The starting design was an 80-residue minibinder that sat with one face of its strands, and the loops beside them, against a sulfurtransferase from Betaproteobacteria.

Target sequence: MVEQMDGATVAEARANELAKAVFLDVREPWEFDLARIENSVNIPMSTLVSRVEEVRALQQAADSTSIAPIVVICHHGVRSLQCANFLSKHGLDRLINLSGGIAAWSARVDPTVPQY

Starting binder sequence: MEFDLSDMLDDEFGGMYFDEEHNLVYLVEGKKEDGKYYATVKVYDEDKKTQKTLAELVSDSFEEYKKAVKKVLEEYLAQQ

Here is the predicted structure of the unmutated complex.
Amino acid sequence: MVEQMDGATVAEARANELAKAVFLDVREPWEFDLARIENSVNIPMSTLVSRVEEVRALQQAADSTSIAPIVVICHHGVRSLQCANFLSKHGLDRLINLSGGIAAWSARVDPTVPQY
Amino acid sequence: MEFDLSDMLDDEFGGMYFDEEHNLVYLVEGKKEDGKYYATVKVYDEDKKTQKTLAELVSDSFEEYKKAVKKVLEEYLAQQ
């Protein structure tokens, strides 16, 4: 179960229901070096398939009785949706795809994030 | 199965595709450099926990890139 949210919705929700969310960037390292959403964690799609438990640990950080939402990010929201579906197949919950990816985020939410 | 690449964008730089029947995950690691499209196509076997490279591709256009990637994926699937 993967929810779609655009950047404006995500940005507004960070004050409440997404306050504890982990921003998971599945782009390759060279992309992450060019531009990133502040405080995001990079687990590239190319290695994600063998690193599911690392992602699970991000949701359960210090408290095993609660899970943080994960907002999954790529350039335009296509790879990140595919990655989120993969994670959901492996039993992870509270997965959100950033619709339009970091490109839309840069254009409509935070212009300090570079376009590339 | 058939691979649907219709959602691929020329600056999305790859994708992930599932073969649920054989428990395989196909990975396309792409980039665009100097007007050319590069891809490394890999397959991850969820049962064996192993990954291997199927092809490394260079294409002059996005449409050639999509066709080449699809061909690699379909040829590998046909061997399963």
């Amino acid at each position: 179960m993967v929810e779609q949210m655009d950047g404006a919705t995500v940005a507004e929700a960070r004050a409440n229901e997404l306050a504890k969310a982990v921003f998971l960037d599945v782009r390759e390292p060279w992309e992450f070096d060019l531009a990133r959403i502040e405080n995001s964690v990079n687990i590239p799609m190319s290695t994600l398939v063998s690193r599911v438990e690392e992602v699970r640990a991000l949701q359960q950080a210090a408290d095993s009785t609660s899970i943080a939402p994960i907002v999954v990010i790529c350039h335009h929201g296509v790879r990140s949706l595919q990655c989120a579906n993969f994670l959901s197949k492996h039993g992870l919950d509270r997965l959100i795809n950033l619709s339009g990816g970091i490109a839309a985020w840069s254009a409509r939410v935070d212009p300090t994030v570079p376009q590339y | 199965m058939e691979f649907d690449l219709s959602d691929m964008l020329d600056d999305e730089f790859g994708g992930m595709y599932f073969d649920e029947e054989h428990n395989l995950v196909y990975l396309v690691e792409g980039k665009k450099e100097d007007g050319k499209y590069y891809a490394t196509v890999k397959v991850y076997d969820e049962d064996k926990k192993t990954q291997k490279t199927l092809a490394e591709l260079v294409s002059d256009s996005f449409e050639e890139y999509k066709k080449a990637v699809k061909k690699v994926l379909e040829e590998y699937l046909a061997q399963q």

All structures and outcomes described here were computed predictions, and none was tested by experiment.

The binder's strands covered a largely hydrophobic patch. On the first strand, M16 lay among target M45, Q82, C83 and F86, and F18 rested on target F86. Binder V25, L27 and Y44 gathered around target V49, with V25 also reaching F86. On one side, a binder loop carrying L9, D11 and E12 met target H75, H76, V78 and R79, while binder F13 and K31 touched target W30. Elsewhere, binder E29 lay against target S46, and binder E46 formed a salt bridge with target K89 and a hydrogen bond with H90.

The first mutant, E12D, showed better predicted binding than the starting design. The loop glutamate had formed a salt bridge with target R79 and hydrogen bonds to the backbone of H76, V78 and R79. Aspartate, shorter by a methylene group, kept the salt bridge and the bond to the H76 backbone, and settled against target H75 and H76. Binder D7 also came to rest on target V78, while binder F13 left target W30 and binder E29 drew near the like charge of target E28. The shorter acid may have let the loop sit more comfortably, even at the cost of some hydrogen bonding. This mutant became the running best, the design on which further swaps were made.

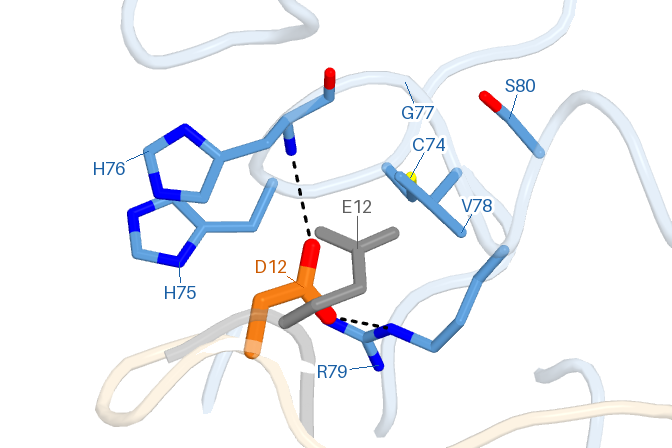
The E12D swap, with the old side chain in gray, the new one in orange and target residues, including H75, H76, V78 and R79, in blue. Throughout, dashed lines are the polar contacts of just the one model drawn; a bond that most other predictions lack is treated as absent in the text.

Following F18Y, on the first strand, the target was predicted to be bound about as well as by the running best. Phenylalanine had lain against target N85 and F86, whereas tyrosine, with its added hydroxyl, leaned on K89. One set of contacts had apparently been traded for another of similar worth, and the swap was not kept.

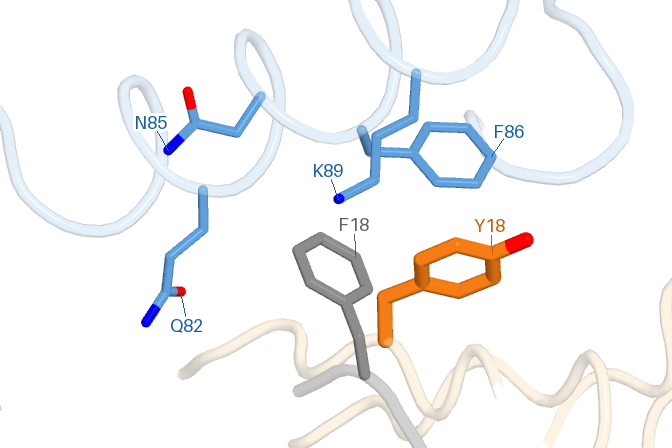
F18Y beside target Q82, N85, F86 and K89.

In the model, G30W appeared to leave the binder worse at binding the target. The second-strand glycine had only grazed the target's own W30. The new tryptophan pressed against target W30, E31 and R79, but binder K31 lost its contact with target W30. A bulky ring may have crowded this charged edge of the site, so that more contact did not mean a better fit. Glycine stayed.

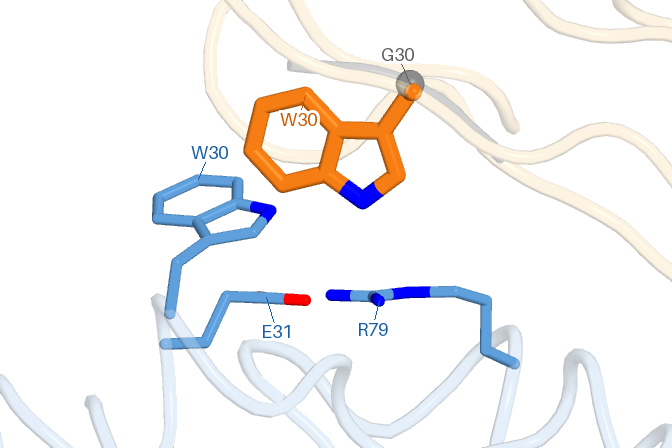
Binder G30W with target W30, E31 and R79.

Carrying D11L, the modelled complex appeared less stable than the running best. The loop aspartate had touched target H75 and H76 and formed a hydrogen bond with H76. Leucine preserved the main-chain bond to H75 and still touched H76, but its hydrocarbon side chain could not form a hydrogen bond. Binder D7 also came away from target V78. The result suggested that these histidines favored a polar partner, and D11 was retained.

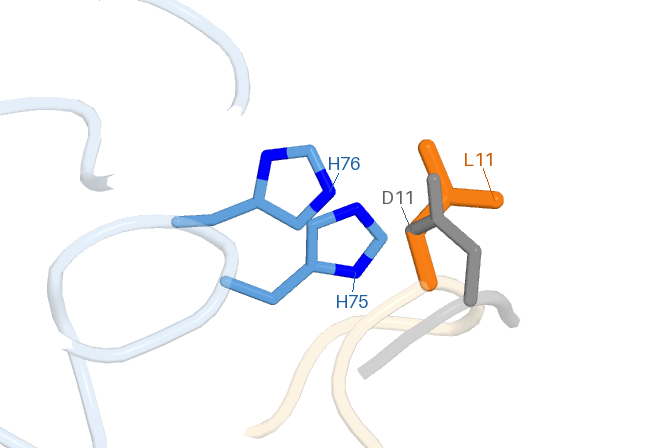
D11L next to target H75 and H76.

The E46P mutant showed poorer computed binding. From its loop, glutamate had paired with target K89 and hydrogen-bonded to H90, while proline merely brushed H90. Binder Y44 gained a contact with target S50, but the swap probably gave up more than it put back, and proline's ring may also have constrained the loop. It was set aside.

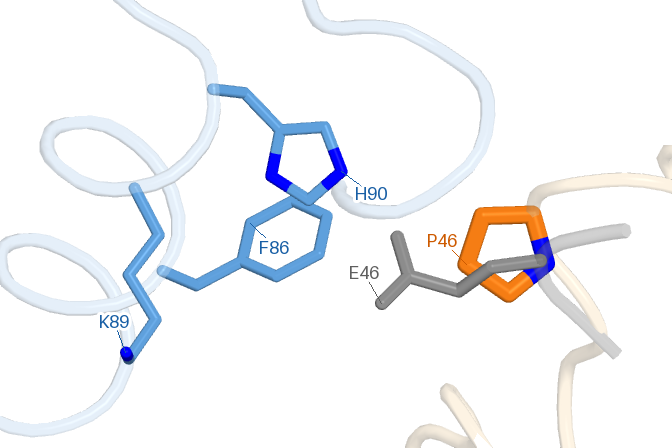
E46P near target F86, K89 and H90.

With Q51M, on the fourth strand, the binder was expected to hold the target about as well as the running best did. Glutamine and methionine both just skimmed target S46 and V49. At such a peripheral position, a more hydrophobic side chain presumably had little to bury itself against, and Q51 remained.

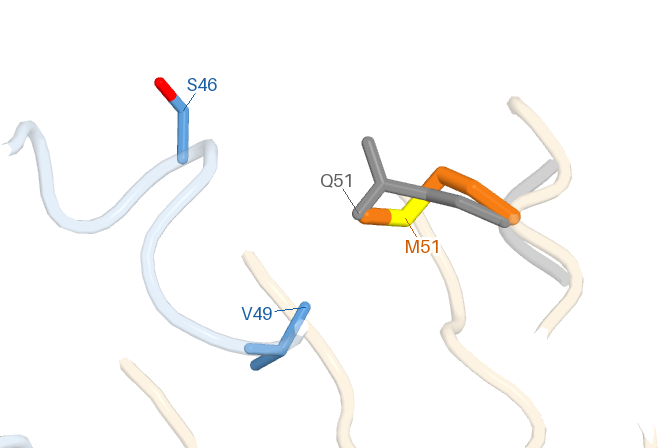
Q51M with target S46 and V49.

Y44L, on the third strand, appeared to weaken binding in the model. Leucine still touched target V49, as tyrosine had, but binder V25 lost its contact with V49, and binder K31 parted from target W30. A new hydrogen bond between binder N23 and target K89 did not make up the difference. The broad aromatic ring may have helped to organize the packing around V49, and tyrosine was kept.

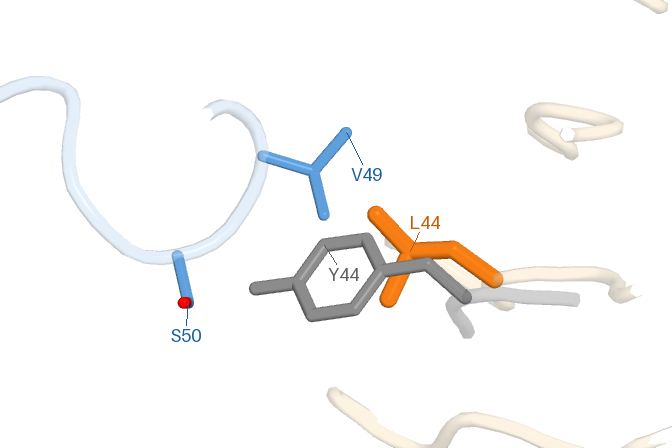
Y44L beside target V49 and S50.

With F18H, the predicted complex appeared as stable as the running best. Histidine stayed against target F86 but gave up phenylalanine's contact with N85. A smaller, more polar ring thus seemed tolerable at this spot on the first strand, though it offered no advantage and was not carried forward.

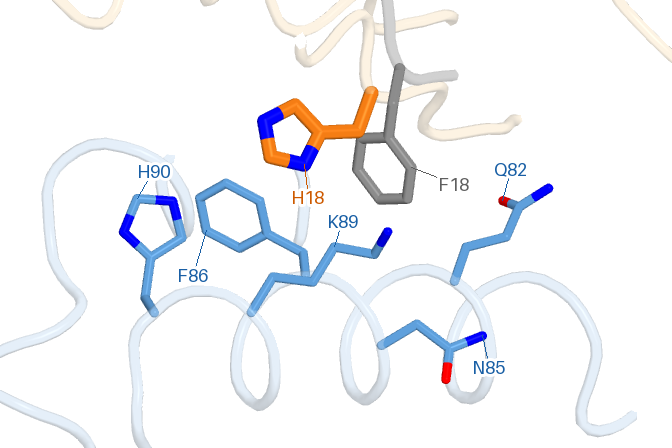
F18H among target Q82, N85, F86, K89 and H90.

The K42Y mutant showed essentially unchanged predicted binding. Lysine on the third strand had made no lasting contact with the target, and tyrosine scarcely reached target S46. Binder Q51 gained a hydrogen bond to the S46 backbone and binder E29 came against target E28, but these additions at the rim apparently counted for little. K42 stayed in place.

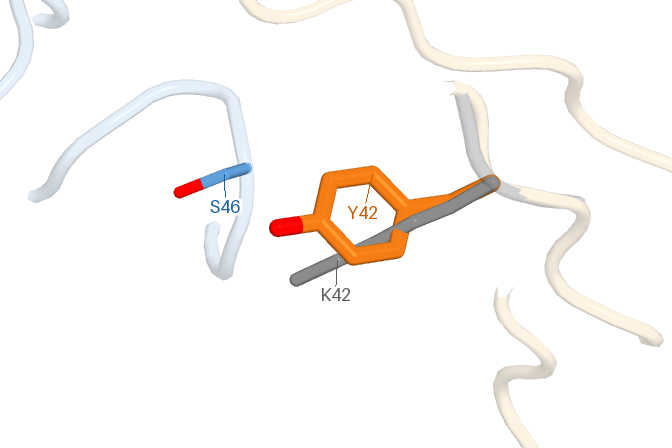
K42Y near target S46.

Following F18M, the target was predicted to be bound better than by the running best. Methionine preserved phenylalanine's contacts with target N85 and F86 and added K89. Its flexible, unbranched chain could plausibly follow the target helix and lie along the hydrocarbon part of the lysine, whereas each rigid ring tried here had covered only part of that surface. F18M joined E12D in the running best.

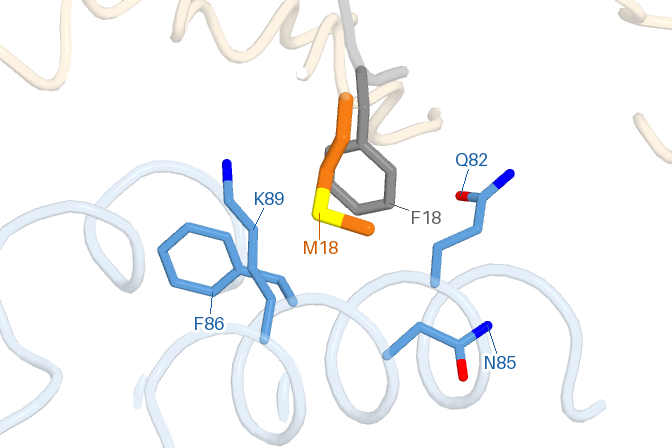
F18M alongside target Q82, N85, F86 and K89.

In the model, Y17H left the binder worse at binding the target. This first-strand tyrosine had only a glancing contact with target Q82, and histidine had no steady contact at all. The larger changes lay in the preceding loop, where binder D7 left target V78, binder L9 left target H76, and binder D11 lost its main-chain bond to target H75. Tyrosine may therefore have served the interface indirectly by supporting that loop, and it was retained.

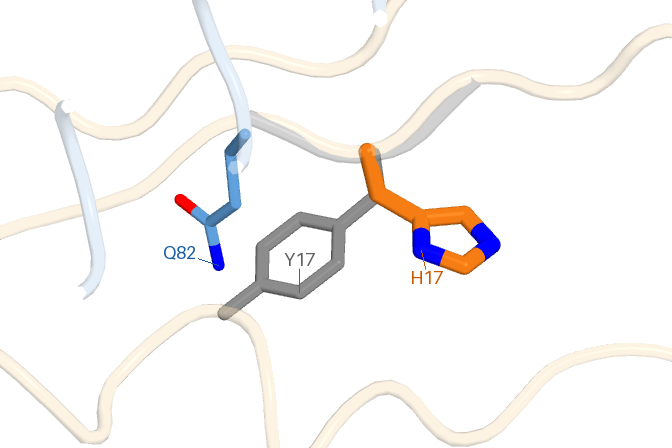
Y17H with target Q82.

Carrying D7N, the computed complex appeared about as stable as the running best. Aspartate and asparagine have nearly the same shape, and both rested on target V78. The negative charge seemed to matter little at this loop position, and the swap was not adopted.

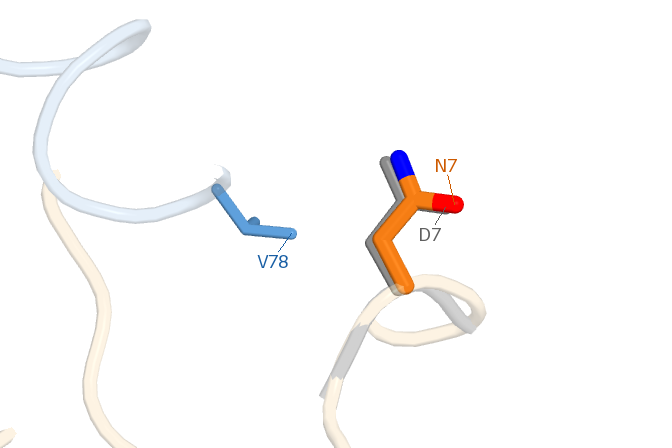
D7N next to target V78.

The F13P mutant showed better predicted binding. By this stage the loop phenylalanine had no persistent contact with the target, and proline made none either, but the neighbors rearranged. Binder L9 reached target V78, and binder D12 lay against target R79 while also approaching the like charge of target E31. Binder D7 left V78, and the hydrogen bonds from the D11 backbone to target H75 and from D12 to the target H76 backbone disappeared. These mixed changes did not clearly explain the gain, although proline restricts the backbone and may have favored a useful loop shape. F13P was carried forward with E12D and F18M.

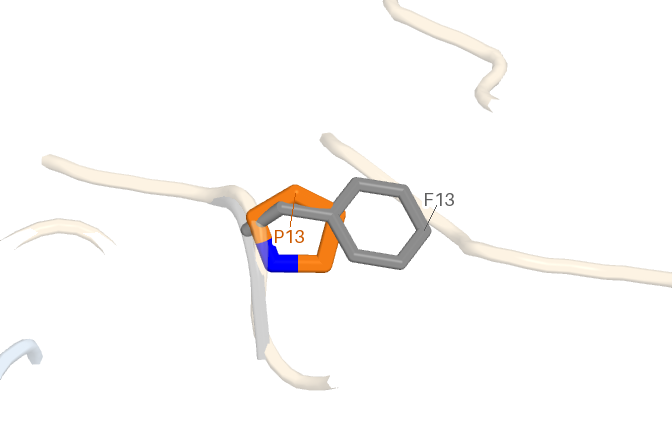
F13P, with no target residue close enough to be drawn.

When Q51M was made on this new background, the target was expected to be bound as well as by the running best. Either side chain again lay at the very edge of target S46 and V49. The intervening swaps had apparently given this position no greater role, and glutamine stayed.

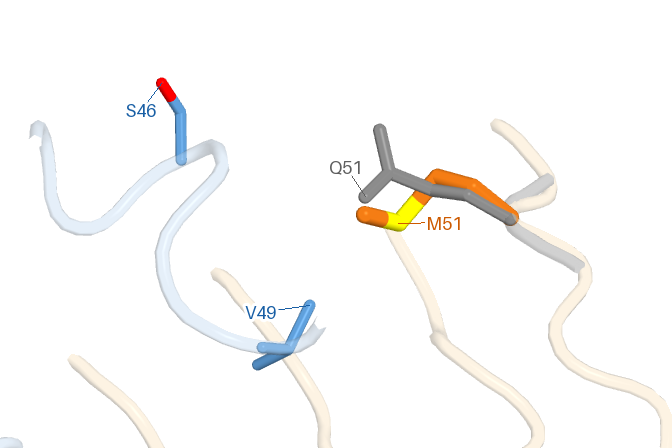
Q51M near target S46 and V49.

K31I appeared to leave the modelled binder no better or worse at binding the target. The second-strand lysine had lain against target W30, which the shorter, branched isoleucine hardly reached. Since that contact could be loosened without evident cost, its loss alone was unlikely to explain the earlier G30W and Y44L results. Lysine was kept.

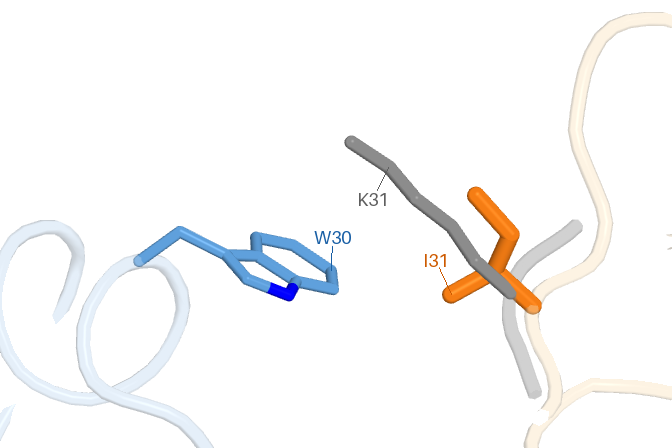
K31I beside target W30.

With E46M, the complex was predicted to be as stable as the running best. In this background glutamate still hydrogen-bonded to target H90 but no longer formed the salt bridge with K89. Methionine replaced the hydrogen bond with packing against target F86 and H90. Unlike proline, it seemed to offer a fair exchange, but it brought no gain, and E46 remained.

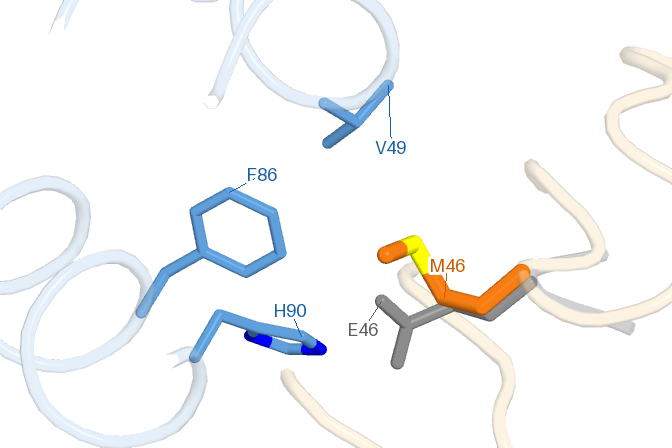
E46M with target V49, F86 and H90.

The M16G mutant showed far poorer predicted binding. Methionine had reached from the first strand into the pocket lined by target M45, Q82, C83 and F86. Glycine kept only the main-chain hydrogen bond to Q82, and the binder shifted on the target, with binder D12 taking over from D11 at target H76 and also bonding to H75. Emptying the pocket had most likely removed a hydrophobic anchor that set the binder's position. The swap was discarded.

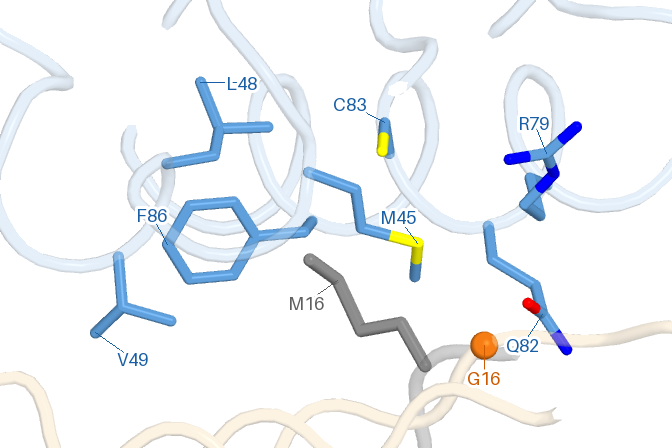
M16G among target residues including M45, Q82, C83 and F86.

Following M16Y, the target was predicted to be bound far worse than by the running best. Tyrosine touched everything methionine had, kept the main-chain bond to target Q82, and added both packing against target V49 and a hydrogen bond to its backbone. The contacts alone did not account for so large a loss. A rigid ring with a polar tip may have fitted poorly where a pliable, nonpolar chain had sat. Taken with M16G, this suggested that the pocket needed filling by a side chain of suitable shape, and M16 was retained.

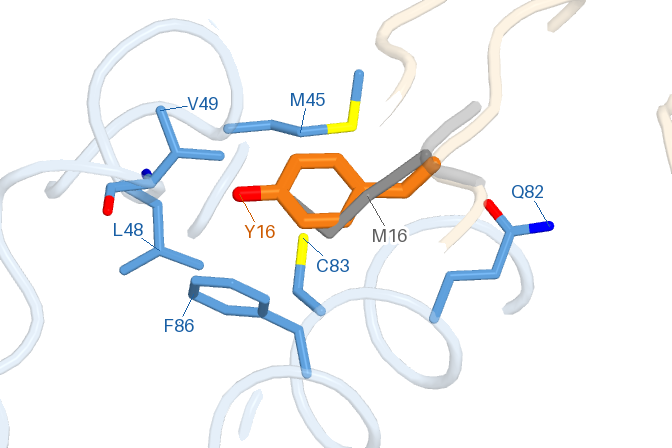
M16Y among target M45, L48, V49, Q82, C83 and F86.

In the model, D11N made the binder neither better nor worse at binding the target. Asparagine lay against target H76 and hydrogen-bonded to it, just as aspartate had. Compared with D11L on an earlier background, this suggested that hydrogen bonding mattered more than charge at this loop position. The swap was not kept.

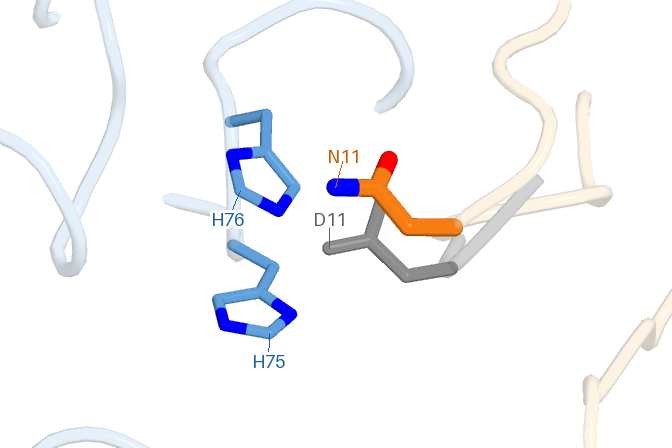
D11N beside target H75 and H76.

The best design overall carried E12D, F13P and F18M. It was predicted to bind far better than the starting design, and its interface was modelled with confidence.

Final binder sequence: MEFDLSDMLDDDPGGMYMDEEHNLVYLVEGKKEDGKYYATVKVYDEDKKTQKTLAELVSDSFEEYKKAVKKVLEEYLAQQ

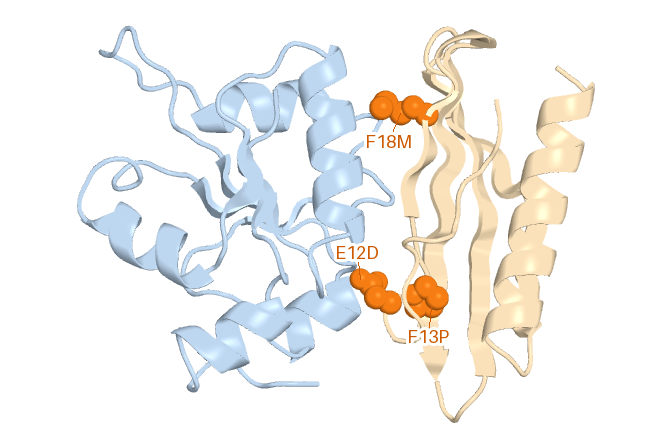
The whole final complex, with the target in pale blue, the binder in pale orange and the side chains changed by E12D, F13P and F18M as orange spheres.

For this target, the predictions favored a hydrophobic center built from flexible side chains. Binder M16 filled the pocket of target M45, Q82, C83 and F86, and binder M18 lay along target N85, F86 and K89, faring better there than any ring tried. Beside them, binder V25, L27 and Y44 covered target V49, with tyrosine preferred to leucine at position 44. In the binder's loop, the predictions favored a small hydrogen-bonding side chain at position 11 for target H76, a short acid at 12 for target R79, and proline at 13, with Y17 perhaps supporting the arrangement. Binder position 46 accepted either glutamate or methionine against target H90, and the swaps tried at 7, 31, 42 and 51 made little difference.

The predictions weighed most heavily against emptying the pocket at binder position 16 or placing tyrosine in it. They also disfavored leucine at 11, histidine at 17, tryptophan in place of the glycine at 30, and proline at 46. Throughout, a side chain's fit and its effect on its neighbors seemed a better guide to predicted binding than how much of the target it touched.